# Shaping a minibinder against a TetR-family regulator

The target is a putative transcriptional regulator of the TetR family. Its binding site is a patch of helices and a short loop, with a hydrophobic middle and charged edges. The binder is a helical protein of 77 residues.

Target sequence: MPKIVDHEARREEIAQALWRVVRRDGIRSASVRTVAAEAGWSAGAVRYYFPDQDGLISFAMDLVSRRVHDRIAALRVTGSATEMALRYLEEVIPLDPERLAEFDVWLSFIAQAQAETGAGGLREHLAPSTEGLRRLCLSMLSELARDGALRKDLDLDLEAERLHALIDGISLHVAVQPEVTTADRARQVVAAHLDSLQR

Starting binder: SEELIEAFIERVKEALESGDPKAARFILIIFLNYFNPQLGYDEEEIEEFIERVAPIAKQVTGKDDGDFDYLFDDYER

The predicted pose of the binder on its target:
């Protein structure tokens, strides 16, 4: 095979096709067949990049991670430590249609990883993402403490776990019951939580 | 990727040059604690990032405002 001399360009092309399918029809409609149709490729060409459903979900999660990383890298935030922490946390909560689609990919990834029996390639992919968000929560709380914005007697490891759980929980509420938990309400819940750590 | 590292370095420089060391600290924390575990940067890549950023942070914030040292201690060991 001229060996896919332009492999990066083709990988990017298939990623864009996958994202169009996800945004239009949802992650559950994404398959080798639907992505091939969207890209104008043969199914065989697509299988080079994700040969089965596990590979497709992993590819989608990698794409979501890149999208979140790109947004955060471009984000310019100023203000108090608390305001900056809130602003960065908003990038991983499904507060608009793009972030909702990303959260739906994450939920599908978790569901598929939990359904695995035996050698779980998807389970191995869960730990880095979960650990990363927990560590980010801990680092944000540590910066707030360093800035004098938190009560002095807090167990920061416990509070990082609590904040991480809150982020996951409020994201689920926005995704499942947006008429009860609006985007504005989700922001208020996280802000109220951080404020409660000051008193 | 190396493109993401360059983006973070540029963002740290921008925040420091605008006189906003809190913003620079948040950018550093996000890279070191959110992206690093997920992207699998090796120890040399992290050390290179720290080496490129540390002089800039010290020059702009001064010694007493060089509160970035605690971020680097964990990655120098």
């Amino acid at each position: 095979m001229p060996k896919i001399v332009d492999h990066e360009a083709r990988r990017e092309e298939i990623a864009q096709a996958l994202w169009r399918v996800v945004r239009r029809d949802g992650i559950r409609s994404a398959s080798v067949r639907t992505v091939a149709a969207e890209a104008g490729w043969s199914a065989g060409a697509v299988r080079y990049y994700f040969p089965d459903q596990d590979g497709l979900i992993s590819f989608a999660m990698d794409l979501v991670s890149r999208r979140v990383h790109d947004r955060i890298a471009a984000l310019r935030v100023t203000g108090s430590a608390t305001e900056m922490a809130l602003r960065y946390l908003e990038e991983v909560i499904p507060l608009d249609p793009e972030r909702l689609a990303e959260f739906d990919v994450w939920l599908s990834f978790i569901a598929q990883a939990q359904a695995e029996t035996g050698a779980g390639g998807l389970r191995e992919h869960l730990a880095p993402s979960t650990e990363g968000l927990r560590r980010l929560c801990l680092s944000m709380l540590s910066e707030l403490a360093r800035d004098g914005a938190l009560r002095k007697d807090l167990d920061l490891d416990l509070e990082a776990e609590r904040l991480h759980a809150l982020i996951d929980g409020i994201s689920l509420h926005v995704a499942v019951q947006p008429e009860v938990t609006t985007a504005d309400r989700a922001r208020q819940v996280v802000a109220a939580h951080l404020d409660s750590l000051q008193r | 990727s190396e493109e993401l590292i360059e983006a973070f370095i540029e963002r740290v420089k921008e925040a420091l040059e605008s006189g906003d060391p809190k913003a620079a600290r948040f950018i550093l924390i996000i890279f070191l604690n959110y992206f690093n575990p997920q992207l699998g940067y090796d120890e040399e890549e992290i050390e290179e990032f720290i080496e490129r950023v540390a002089p800039i942070a010290k020059q702009v914030t001064g010694k007493d405002d060089g509160d970035f040292d605690y971020l680097f201690d964990d990655y120098e060991r």

All structures and binding effects here come from computation rather than measurement. Each step changes the template, meaning the best binder so far, and only an improvement replaces it. Residues are the binder's unless marked as the target's.

## The charged edges and aromatic contacts

Does R11E+R25K hurt binding? Yes, it is predicted to hurt badly. In helix 1, R11 hydrogen-bonds to the backbone of target A73, A74 and L75, which glutamate cannot do. In helix 2, R25 forms a salt bridge with target E143, and lysine keeps the charge with less reach. The variant has no reliable placement, so either change could be responsible.

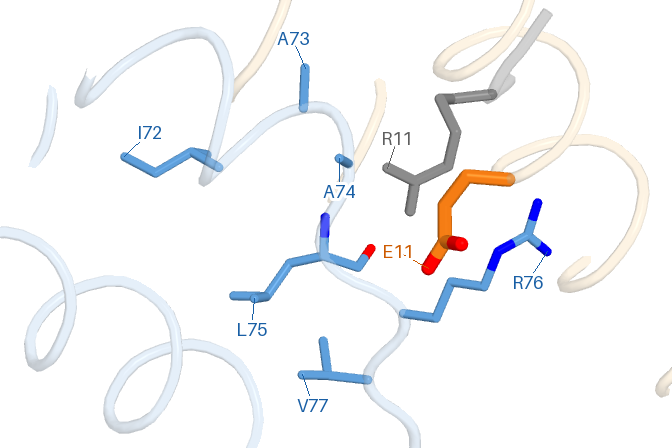
R11E near target A73 to R76, with the old side chain gray, the new one orange and target residues blue. Here and below, any dashes link polar atoms that lie close in one sampled model; the description keeps to bonds found in a majority of the models.

If F8Y+R25Q+L71F were the only difference from the template, would binding stay the same? No, it is expected to decrease. F8 rests on target A73, while L71 in helix 4 only grazes target E143. Glutamine cannot keep R25's salt bridge, a plausible cost, though the modelled complex is too uncertain to confirm it.

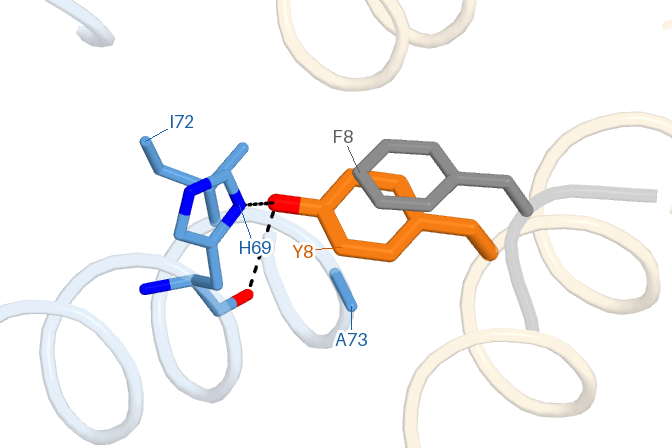
F8Y beside target H69, I72 and A73.

Would R11L+F35N+Q38R bind more weakly than the template, or more strongly? More weakly, the prediction says. Leucine gives up R11's hydrogen bonds, asparagine replaces a ring lying against target H69 and I72, and arginine adds charge where Q38 meets target S129. No dependable arrangement emerges to separate these effects.

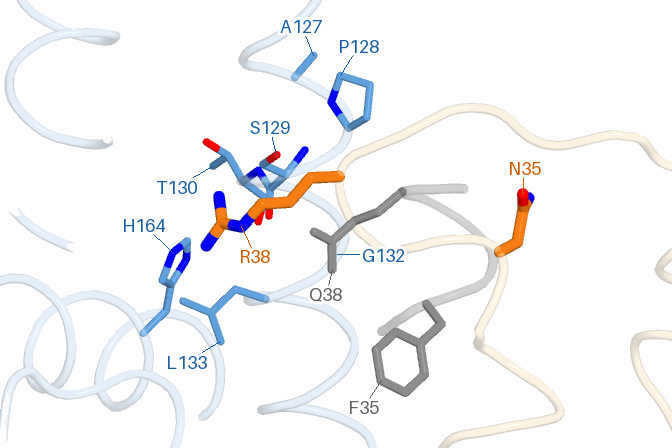
Q38R and F35N, overlaid on the earlier design's pose, near target P128, S129 and G132.

Does F8L+K22R+F26K reduce binding? Yes, the computed drop is large. F8 loses its ring, and arginine replaces the lysine paired with target D147. F26 nestles among target A81, M84, A85 and Y88, so a charge in this greasy pocket is the likeliest problem, although the variant's position is unresolved.

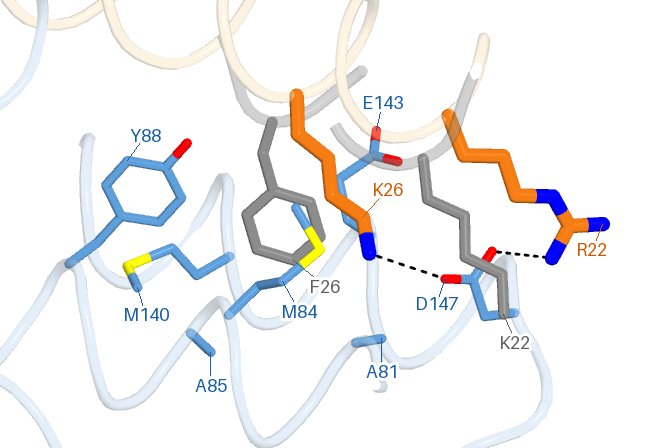
F26K and K22R near target M84, Y88, E143 and D147.

## Helix 2 and its neighbours

Does I30V+F35S hurt binding? No, it is predicted to help, and this variant becomes the template. Valine keeps isoleucine's contacts with target I72 and Y88 but leaves target L136. Serine stays against target H69 and lets go of target I72. Smaller side chains may let the helix settle more comfortably, but the lost contacts alone do not explain the gain.

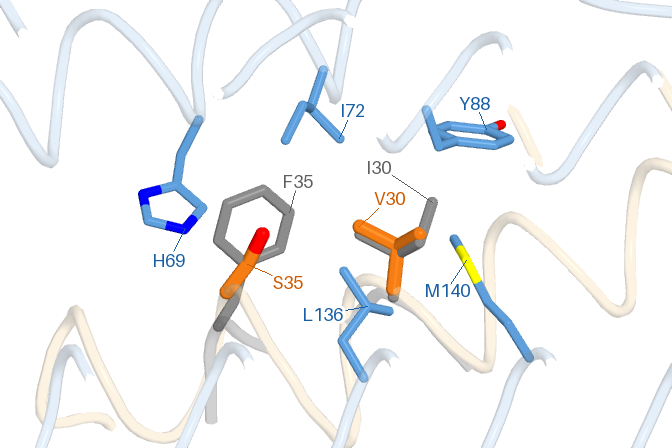
I30V and F35S beside target H69, I72, Y88 and L136.

With F8L+A23V+R25Y as the only difference, would binding stay the same? No, it is expected to fall sharply. F8 now touches both target I72 and A73, and A23 sits at the fringe of target V77 and M84. Tyrosine removes R25's charge and valine may crowd its neighbours, but without a credible pose both explanations are tentative.

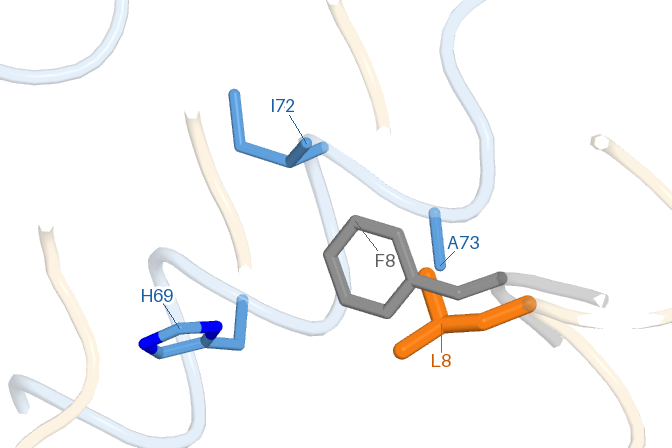
F8L beside target H69, I72 and A73.

Would P37I+D42S+Y75F bind more weakly or more strongly? More strongly, by prediction, so all three changes carry forward. P37 only brushes target P128, whereas isoleucine packs against target P128, G132 and R135. Neither S42 nor F75, both in loops, holds a steady target contact. The added hydrophobic surface at 37 may outweigh the loss of N33's hydrogen bond to target S139, though this step does not isolate it.

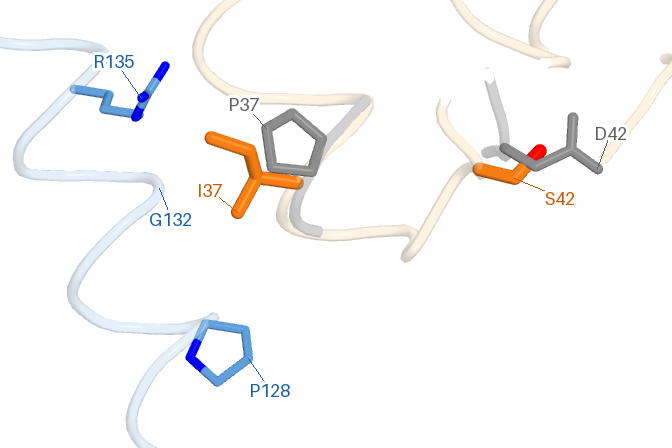
P37I and D42S, with target P128, G132 and R135.

Does Y34L+Q38R reduce binding? Yes, modelled binding drops steeply. Y34 spans target H69, I72, V92, G132, L133 and L136, of which leucine reaches only I72 and L136. Residue 38 shifts from target H69 to M61, and S35 loses its hydrogen bond to target H69. Leucine probably underfills the space that the ring occupies.

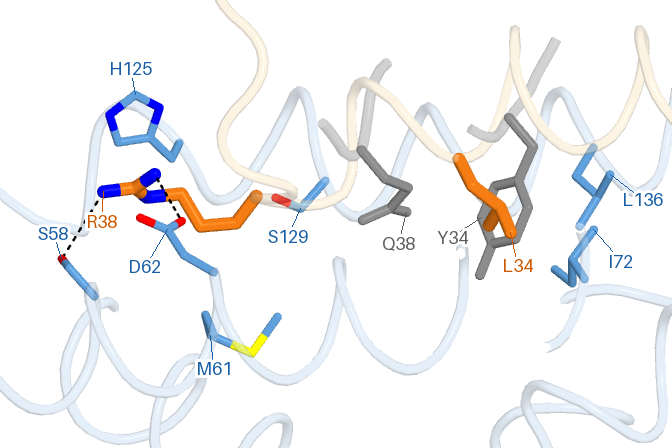
Y34L and Q38R near target M61, I72, S129 and L136.

## Helix 1 and the flanking contacts

Does F8D+R11L+L39F hurt binding? Yes, severely in the prediction. Aspartate trades F8's packing on target I72 and A73 for a hydrogen bond to target H69. L11 touches target A73 in place of arginine's contacts with target L75 and R76. F39, in helix 2, adds target R66, while Y34 and Q38 both lose target H69. The new polar bond may be poor compensation for so much packing.

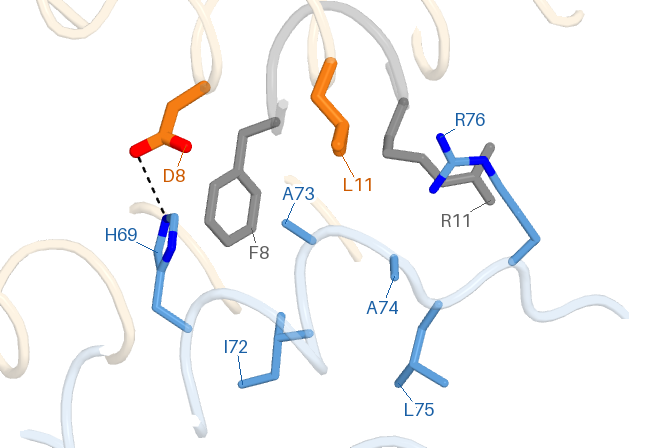
R11L and F8D along target H69 to R76.

If only F8W+K22M+L39A differed from the template, would binding stay the same? No, it is computed to decrease. Tryptophan retains F8's packing and hydrogen-bonds to target H69. Methionine still lies against target A81 and M84 but cannot form K22's salt bridge with target D147, and alanine loses L39's contact with target S65. These losses may outweigh the new bond.

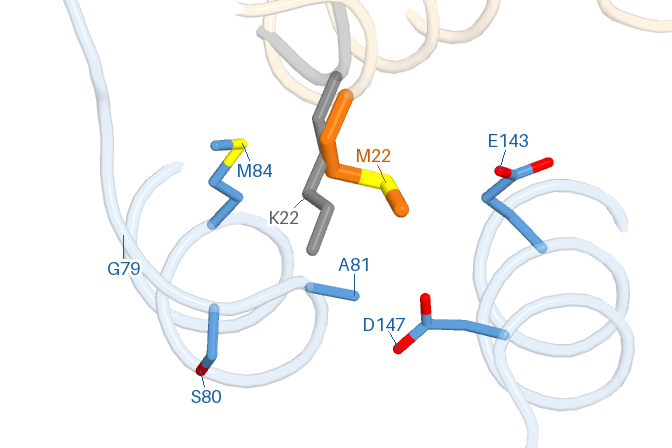
K22M near target A81, M84 and D147.

Would D20G+Y70E bind more weakly or more strongly? Much more weakly, according to the prediction. Glycine drops loop residue D20's faint contact with target V77 and T78. In helix 4, Y70 hydrogen-bonds to target E143 and leans on target R146. Glutamate gains a salt bridge with that arginine, but it loses the hydrogen bond and may repel target E143. Glycine could also loosen the loop.

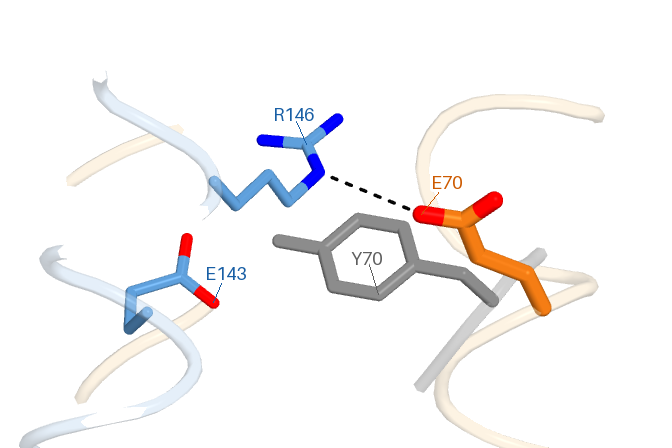
Y70E beside target E143 and R146.

Does F26W+Y70R reduce binding? Yes, predicted binding declines. Tryptophan touches the same pocket residues as F26, reaching nothing new despite its bulk, while R70 makes no lasting target contact. With both charges tried at 70, tyrosine's combination of ring and hydroxyl looks better suited to this mixed-charge edge, though neither replacement is tested alone.

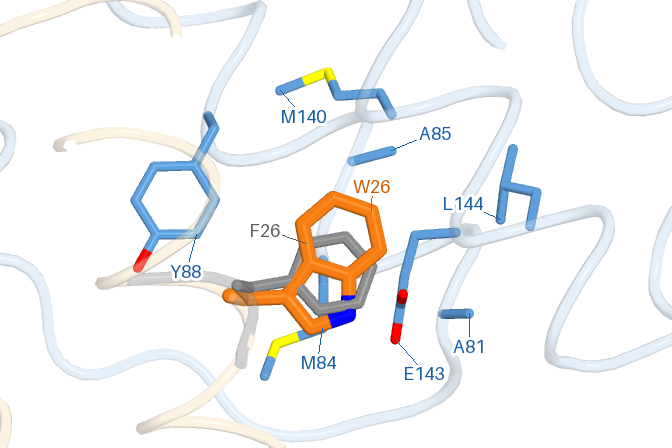
F26W among target A81, M84, A85, Y88 and M140.

## The surface from target H69 to R76

Does A7T+R11L+S35I hurt binding? No, it is expected to help, and the template takes on all three changes. T7, like alanine, only skims target A73. L11 sacrifices a backbone hydrogen bond but packs on target A73 and R76, removing a positive charge beside that arginine. I35 rests on target H69 without serine's hydrogen bond, and Q38 now supplies one. R11L also appears in two weaker variants, so its value may depend on the accompanying changes.

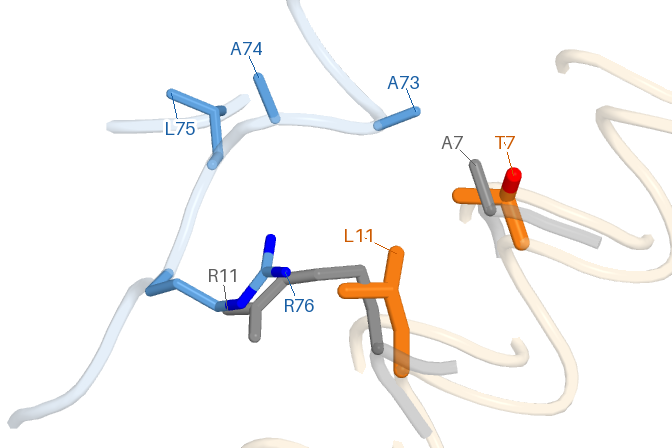
R11L and A7T near target A73 to R76.

Were F8D+E47L+V60I the only difference, would binding stay the same? No, modelled binding decreases. Positions 47 and 60, in helix 3, have no steady target contact before or after. D8 again hydrogen-bonds to target H69 and leaves target A73, while L11 and E14 both lose target R76. This suggests that F8 helps position helix 1.

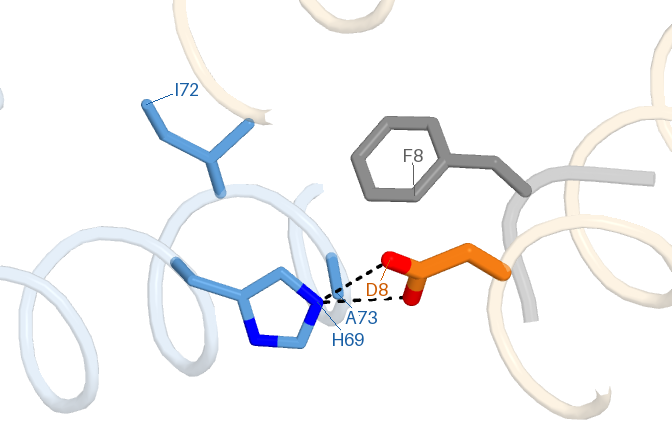
F8D beside target H69, I72 and A73.

Would E6D+S18K+Q38V bind more weakly or more strongly? Far more weakly, as computed. E6 and S18, in helix 1, make no steady target contact. Q38 hydrogen-bonds to target H69 and the backbone of target S129, which valine's side chain cannot do. That loss is a reasonable suspect, but the variant cannot be placed with confidence.

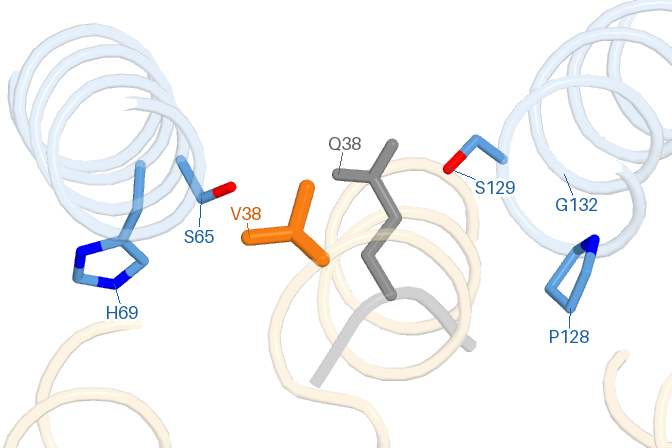
Q38V near target H69, P128 and S129.

## What this target wants

The best design carries A7T+R11L+I30V+F35I+P37I+D42S+Y75F. Its predicted binding is far better than the starting binder's, and its interface is confidently modelled.

Final binder: SEELIETFIELVKEALESGDPKAARFILIVFLNYINIQLGYSEEEIEEFIERVAPIAKQVTGKDDGDFDYLFDDFER

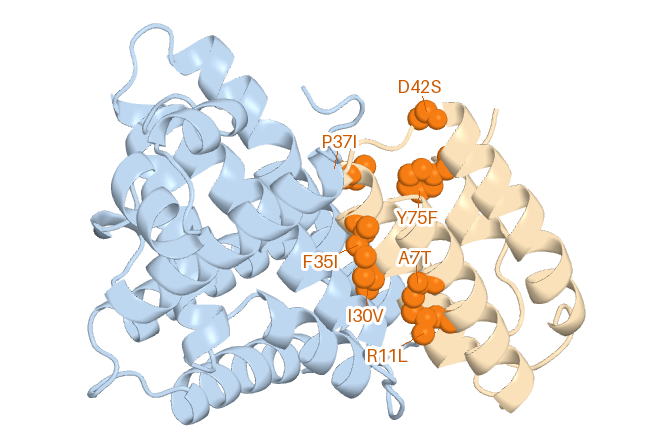
The final complex, with the target pale blue, the binder pale orange and side chains that differ from the start as orange spheres.

The predictions favor an interface carried by helix 2, with F26 in the pocket around target M84 and Y88, and Y34 reaching between target I72 and L136. Around those rings they favor aliphatic side chains: V30 against target I72 and Y88, I35 against target H69, and I37 against target G132 and R135. On helix 1, F8 and L11 cover target A73.

At the edges, the favored contacts are polar. E14 pairs with target R76, K22 with target D147 and R25 with target E143. Y70 hydrogen-bonds to target E143, and Q38 to target H69 and S129.

Since every step combines changes, the warnings are inferences. The predictions argue against putting charge at 8, 26, 38 or 70, shrinking Y34, or giving up the salt bridges of K22 and R25.